The target was a bacterial gamma-glutamylcyclotransferase AIG2-like domain-containing protein, possibly a single domain of it: MLHFAYGSNLKIEFLKTILPNAKYVMKACIPNSEIQYSFWSKTQQAGISNIMHVPGKMVHGALFETTEEEMIALDTMEGIYVGDYSRKTFLALGEDGKWYPSELYQVIDPQGPFKPSESYVKGMLEGAKELELDADYIKVIEKMYADSKVV

The starting binder was a nanobody, numbered here sequentially along its chain: DVQLVESGGGLVQPGGSLRLSCAASGFTVSLYIMGWFRQAPGKEREFIGAIIWLVGNTLYADSEQGRFTISRDNSKNTLYLQMNSLRPEDTAVYYCAKLKPPGFPGDLEFNVDYWGQGTLVTVSS

In silico complex, binder last:
Amino acid sequence: MLHFAYGSNLKIEFLKTILPNAKYVMKACIPNSEIQYSFWSKTQQAGISNIMHVPGKMVHGALFETTEEEMIALDTMEGIYVGDYSRKTFLALGEDGKWYPSELYQVIDPQGPFKPSESYVKGMLEGAKELELDADYIKVIEKMYADSKVV
Amino acid sequence: DVQLVESGGGLVQPGGSLRLSCAASGFTVSLYIMGWFRQAPGKEREFIGAIIWLVGNTLYADSEQGRFTISRDNSKNTLYLQMNSLRPEDTAVYYCAKLKPPGFPGDLEFNVDYWGQGTLVTVSS
């Protein structure tokens, strides 16, 4: 099965601590979507990324091949069983121009938006740069952080 | 009510080994991440590691040097911390914790739902 990563899971080193056998497949995007920091982390005192439906926008990320058994570990980390995020199947447009059914995590009850921490955004950008995501998209994420408001 | 009962602390000589236990009750443990923390005198609580109960995957703090191993026994709802090659600087109160998912990569600071009472480990000659 394929996992689409758009936030913190873009850092391969982190992702492999949860999914030891996950394999990078390719860059991809989710059309008509935008990143929003709409999950409040009490531990970080900051917003955590979510994917929201926004016509005409695009979320860039990456596809990882994994198993259902390994994905259950990621489900727990994403708080599925306590109502934080839900696992959803979206069609991702791969960099090869083909559509892939893929599993992503979406906040069940979006709030805010909240300001993310600098360290969270740096971690997400490091993952994006490591995977060589589109440079103009990286600038969009940087600008989104620069424009974010404290709640 | 949530209960986390640590046991197995005590006095141990440097280079020794110790196994801590945490009996969990009052919640469905498989829905959660469980963790171990410690607090040395005059220090803040320090994350040691966690286990994703349902699948058994373990996560350790970056400062962990491979001397400690986290495990669980599903049939007893019991979390374990195996500590080997103990040093005087491992002297601390060790806490079991029920965690919420962090939602944040590369930083293993979990939201703690519930702390155990702690068990004292003293490493001394």

Every structure and every change in binding described here was predicted by a computational model, and none was measured.

The first step made P105→R and G106→Y in the binder's CDR3. The starting design could not be placed reliably on the target, so its residues had no assignable contacts. The variant performed about the same in silico. Its placement was also uncertain, and the start remained the best design so far.

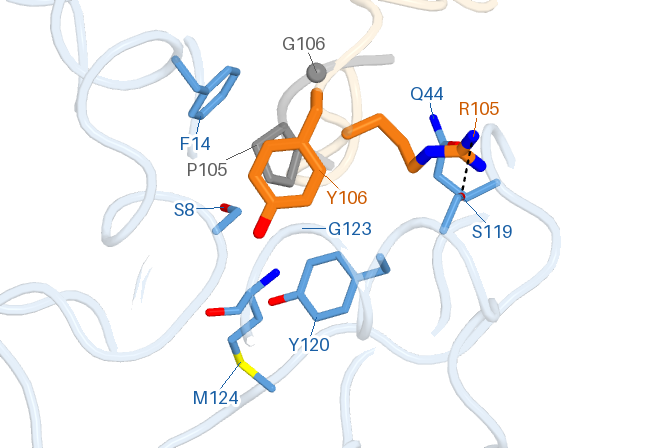
P105→R and G106→Y near target S8, F14 and Y120, with old side chains gray, new ones orange and target residues blue. Each close-up shows one of several predicted models, with close polar atoms joined by dashes; a bond that most other predictions lack is treated as absent in the text.

The second step combined V55→T in CDR2 with P101→A and P102→A in CDR3, again without known partners. It underperformed in silico and was dropped. Replacing two prolines may have loosened the loop, but there was no dependable interface to inspect.

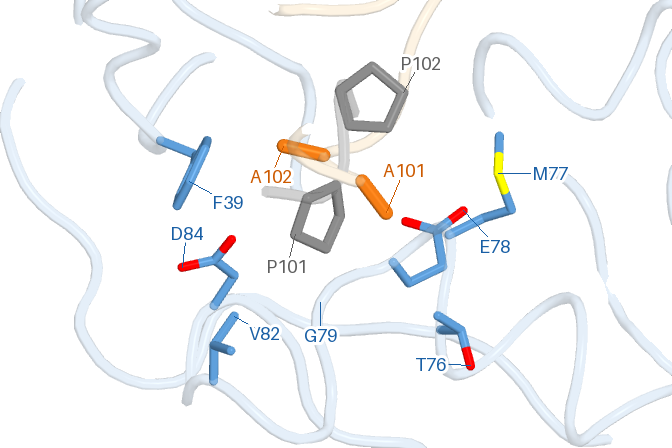
P101→A and P102→A beside target F39, M77 and E78.

Step three brought N57→D in CDR2 and F104→L and D107→Y in CDR3 into the same unplaced start. These mutations were expected to reduce affinity and were set aside. The binding geometry stayed unresolved, leaving the result unexplained.

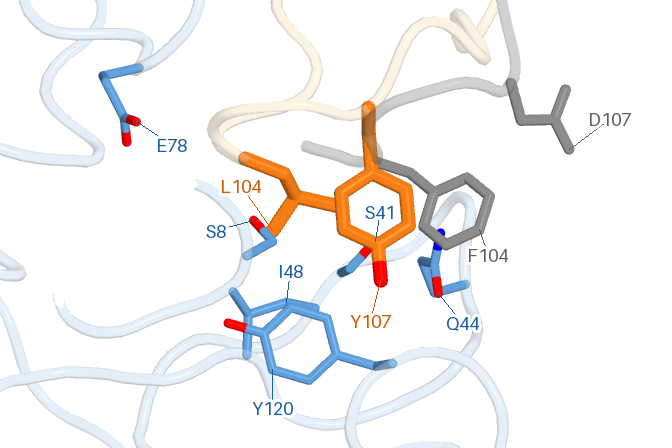
F104→L and D107→Y near target S8, Q44 and Y120, with the old binder laid onto the new pose.

Step four paired F104→L with N111→L, another CDR3 position without defined contacts. Predicted stability was essentially unchanged. No clear binding mode emerged, and the start was kept.

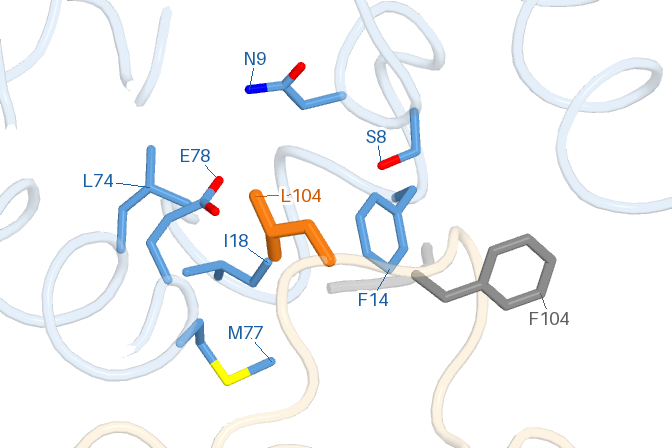
F104→L among target S8, F14 and M77.

Step five made a single CDR3 mutation, G103→L, at a glycine whose surroundings were equally uncertain. It was predicted to stabilize the complex greatly, giving a new best design so far. The nanobody now had a definite placement, with L103 resting against the target's M77 and their backbones sharing a hydrogen bond. In this version of the loop, leucine plausibly helped by limiting flexibility and covering a hydrophobic side chain.

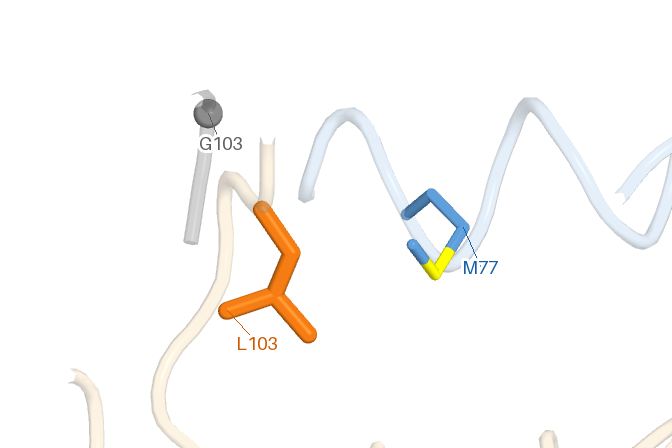
G103→L next to target M77.

Building on that design, step six made N57→S, P102→G and N111→G. The binder's N57 had grazed target I18 and A73, its P102 had nestled against target F39, E78, D84 and Y85, and its N111 had hydrogen-bonded to target T43. The variant underperformed in silico and was discarded. S57 had no lasting contact, while G102 and G111 bonded through their backbones to target M77 and T43, respectively. The binder's L103 lost its backbone bond. That loss and the missing proline packing may have outweighed the removal of a like-charge approach between binder D62 and target E13.

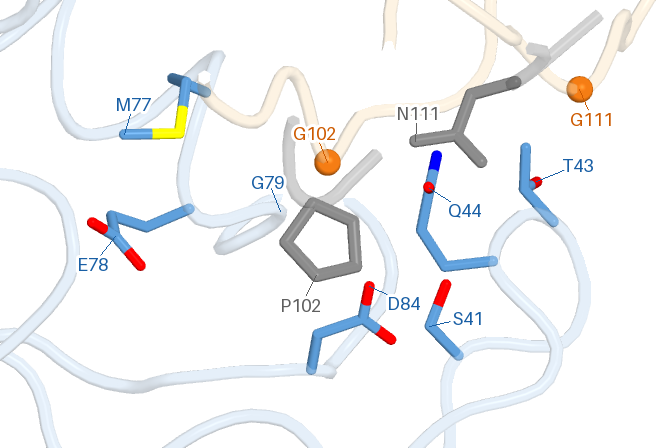
P102→G and N111→G with target T43, M77, E78 and D84.

Step seven joined I52→M to P102→T. In CDR2, I52 had lain against the target's helical A73, T76 and M77, while P102 had occupied its site by target F39 and Y85. The pair was expected to reduce affinity sharply and was not kept. The binder could no longer be placed with confidence. Perhaps these sites preferred a branched hydrophobe and a rigid ring, although the two effects could not be separated.

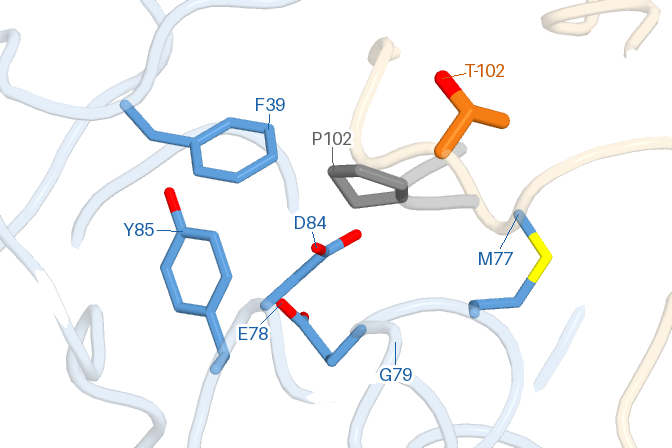
P102→T beside target F39, E78, D84 and Y85.

Step eight tried L103→M alone, replacing the leucine that had both touched and hydrogen-bonded to target M77. This was predicted to destabilize the complex severely, so leucine stayed. Methionine still touched M77 but lacked the backbone bond. The binder's P102 also lost target D84, and its P105 picked up target K11. The longer, more flexible side chain apparently let the loop shift, suggesting that hydrophobicity alone was insufficient.

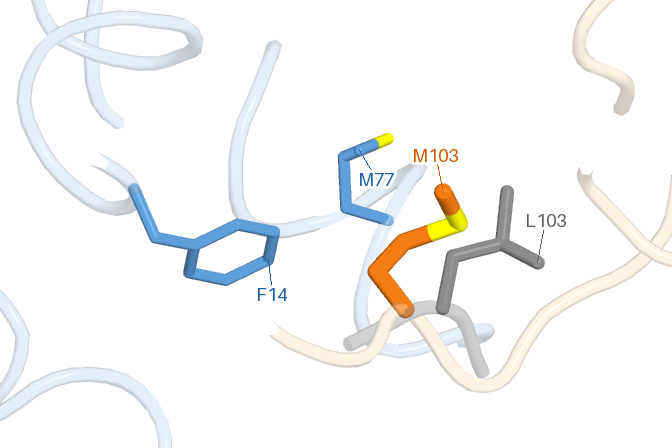
L103→M with target F14 and M77.

Step nine introduced I52→R, L59→G and N111→I. The isoleucine had covered target A73, T76 and M77, the CDR2 leucine had met target T17 and M77, and the asparagine had bonded to target T43. In silico, the variant underperformed by a wide margin and was dropped. No reliable placement remained. A charge on a largely nonpolar patch, a deleted side chain and a lost polar group could each have contributed.

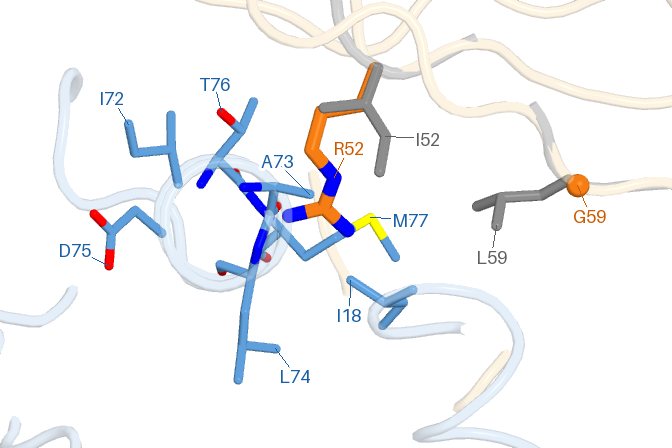
I52→R and L59→G near target I18, A73, T76 and M77, with the variant laid onto the earlier design's pose.

In step ten, CDR3 received K100→D and P105→N. The lysine had made no persistent contact, and the proline had leaned on target S8 and F14. Together the mutations were expected to enhance affinity, and both joined L103 in the best design so far. D100 now met target T43, N105 retained target F14, and the binder's N111 gained contact with target Q44. The shorter aspartate may have fitted this polar target loop more easily, though neither mutation was tested alone.

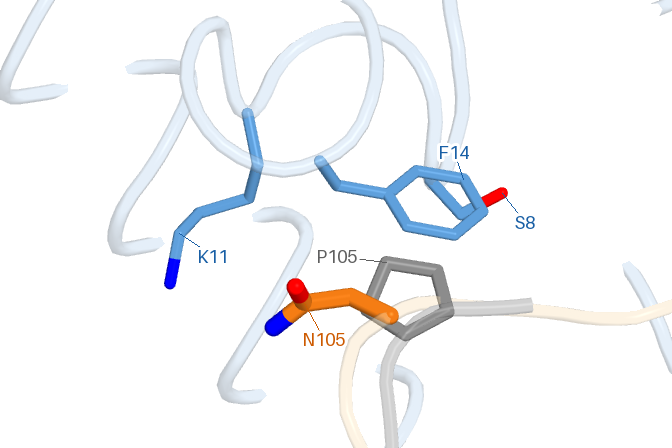
P105→N beside target S8, K11 and F14.

Step eleven made L54→S, L59→Y and P102→H. The two CDR2 leucines had touched target Y81 and T17, respectively, and the proline had sat against target F39, E78 and Y85. The set was predicted to destabilize the complex strongly and was rejected. The binding mode became uncertain again, possibly because serine gave up hydrophobic contact or the larger rings did not fit.

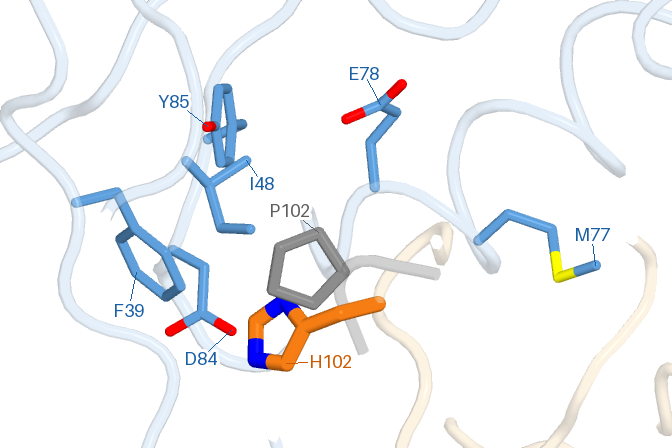
P102→H among target F39, E78 and Y85.

Step twelve combined Y32→F in CDR1 with L59→Q, at residues that had rested on target V82 and T17, respectively. This variant underperformed the best design so far in silico and was left behind. F32 kept the V82 contact, and Q59 hydrogen-bonded to the backbone of T17. The binder's F110 and N111 also gained bonds to target Q44 and T43. These contacts did not explain the decline, although new hydrogen bonds do not always repay the cost of displacing water.

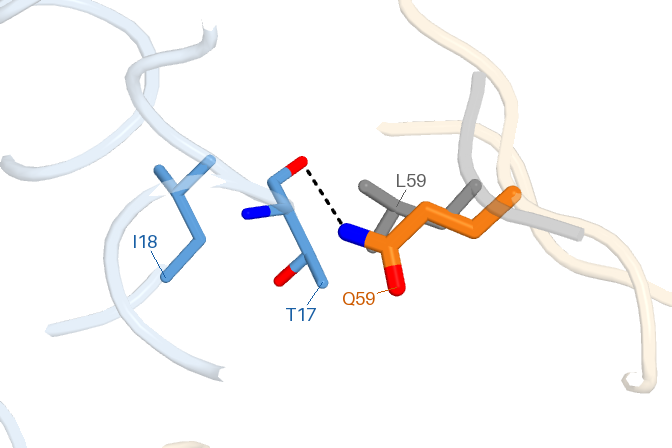
L59→Q next to target T17 and I18.

Step thirteen changed CDR3 with L103→G, L108→F and F110→Y. L103 had held target M77 through packing and a backbone bond, L108 had lacked a regular partner, and F110 had only brushed target T43 and Q44. The combination was expected to enhance affinity greatly and became the best design so far. Y110 lay against target Q44 and made backbone hydrogen bonds to it and to T43. G103 also bonded to Q44 through its backbone, while F108 lightly touched target F14 and M77. Elsewhere, the binder's P101 reached target M77, and its F104 traded target Y120 for F14 and a backbone bond to S8. Binder N111 stopped packing against Q44.

Position 103 was thus back to glycine, although leucine had been strongly favored earlier. A reasonable inference was that the surrounding mutations supported a different loop shape, in which glycine's small size was acceptable or useful. No single mutation could take the credit.

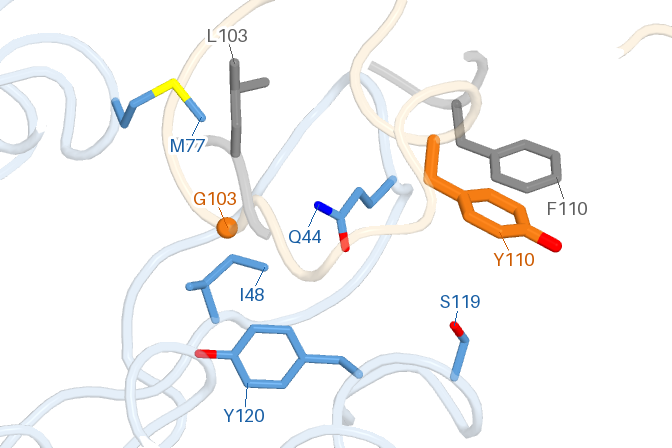
L103→G and F110→Y with target Q44, I48, M77 and Y120.

From there, step fourteen made Y32→F and G103→S. The tyrosine had contacted target V82, and the glycine backbone had bonded to target Q44. The variant underperformed heavily in silico and was dropped. Both contacts survived, S103 added target I48, and the binder's P102 gained a backbone bond to Q44. However, binder P101 left target M77, and binder F104 and N105 lost bonds to target S8 and S119. Serine may have displaced this loop arrangement, but Y32→F, shared with step twelve, could also have mattered.

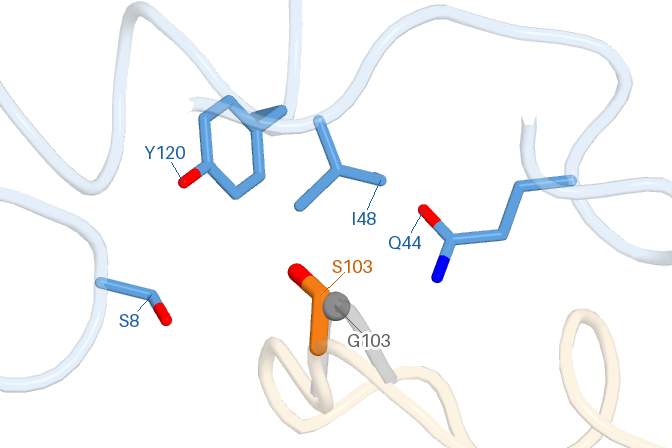
G103→S near target S8, Q44 and I48.

Step fifteen paired I52→M with Y110→F. I52 had covered target A73, T76 and M77, and Y110 had gripped target T43 and Q44. These mutations were predicted to destabilize the complex greatly and were not retained. M52 kept the same partners, but F110 lost its backbone bonds and moved to target M77. Neighboring contacts rearranged, with binder D100 losing target T43 and binder L31 losing target V82. The tyrosine hydroxyl may have helped orient the loop indirectly, though methionine could have shared the blame.

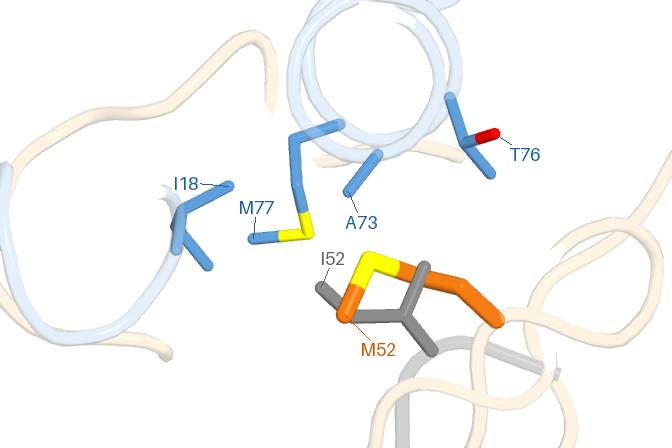
I52→M against target I18, A73, T76 and M77.

Step sixteen made F104→L, N105→P and N111→G. F104 had engaged target S8, F14 and M77, while N105 and N111 had hydrogen-bonded to target S119 and Q44, respectively. The mutations were expected to reduce affinity steeply and were discarded. L104 kept only M77, and P105 and G111 merely skimmed the target loop around Q44. Binder D107 and Y110 lost bonds to target S119 and T43. New contacts, including binder L59 with target I18, evidently did not offset losing an aromatic ring and two amides.

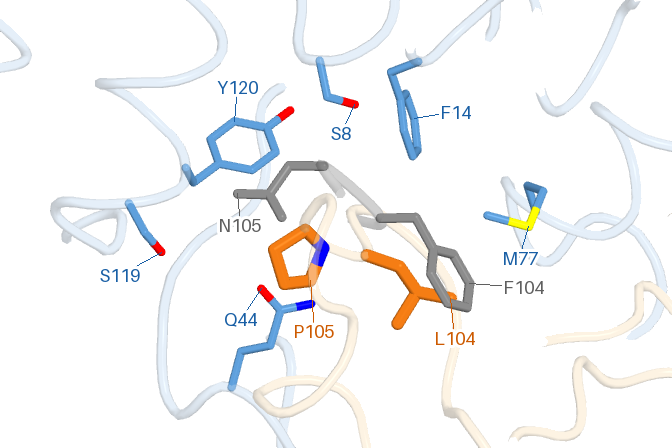
F104→L and N105→P with target S8, F14, M77 and S119.

The highest-ranked variant was that of step thirteen, which far outperformed the start in silico and differed from it by K100→D, P105→N, L108→F and F110→Y: DVQLVESGGGLVQPGGSLRLSCAASGFTVSLYIMGWFRQAPGKEREFIGAIIWLVGNTLYADSEQGRFTISRDNSKNTLYLQMNSLRPEDTAVYYCAKLDPPGFNGDFEYNVDYWGQGTLVTVSS

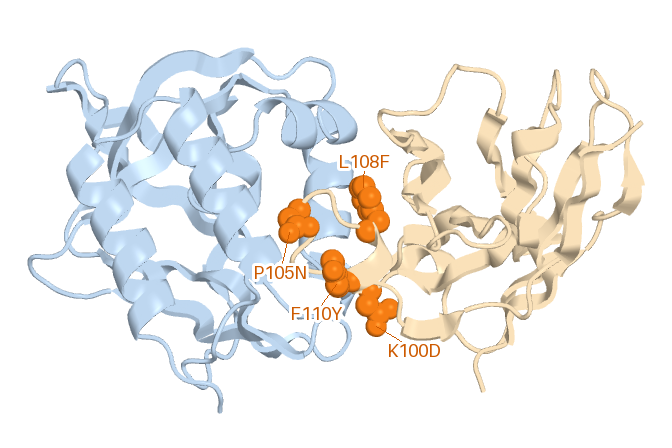
The whole complex, with the target pale blue, the binder pale orange and side chains that differ from the start as orange spheres.

Overall, the predictions favored a binder that covered the target's helical surface around A73, T76 and M77 with nonpolar side chains, here I33, I52, V55 and P101. Beside them, binder L31 and Y32 rested on target V82, and binder L54 on target Y81. In CDR3 they favored proline at 102 against target F39 and Y85, and an aromatic ring at 104 against target F14 and M77. Polar partners suited the rest: binder D100, Y110 and N111 at target T43 and Q44, and binder N105 and D107 at target S119. The preference at 103 depended on context, with leucine in the earlier loop and glycine alongside F108 and Y110.

The predictions disfavored every variant that replaced the binder's I52, L59 or P102, or removed the hydroxyl from its Y32 or Y110, although those mutations always came with others. They also argued against adding a local contact at the expense of the backbone hydrogen bonds that held CDR3 to the target.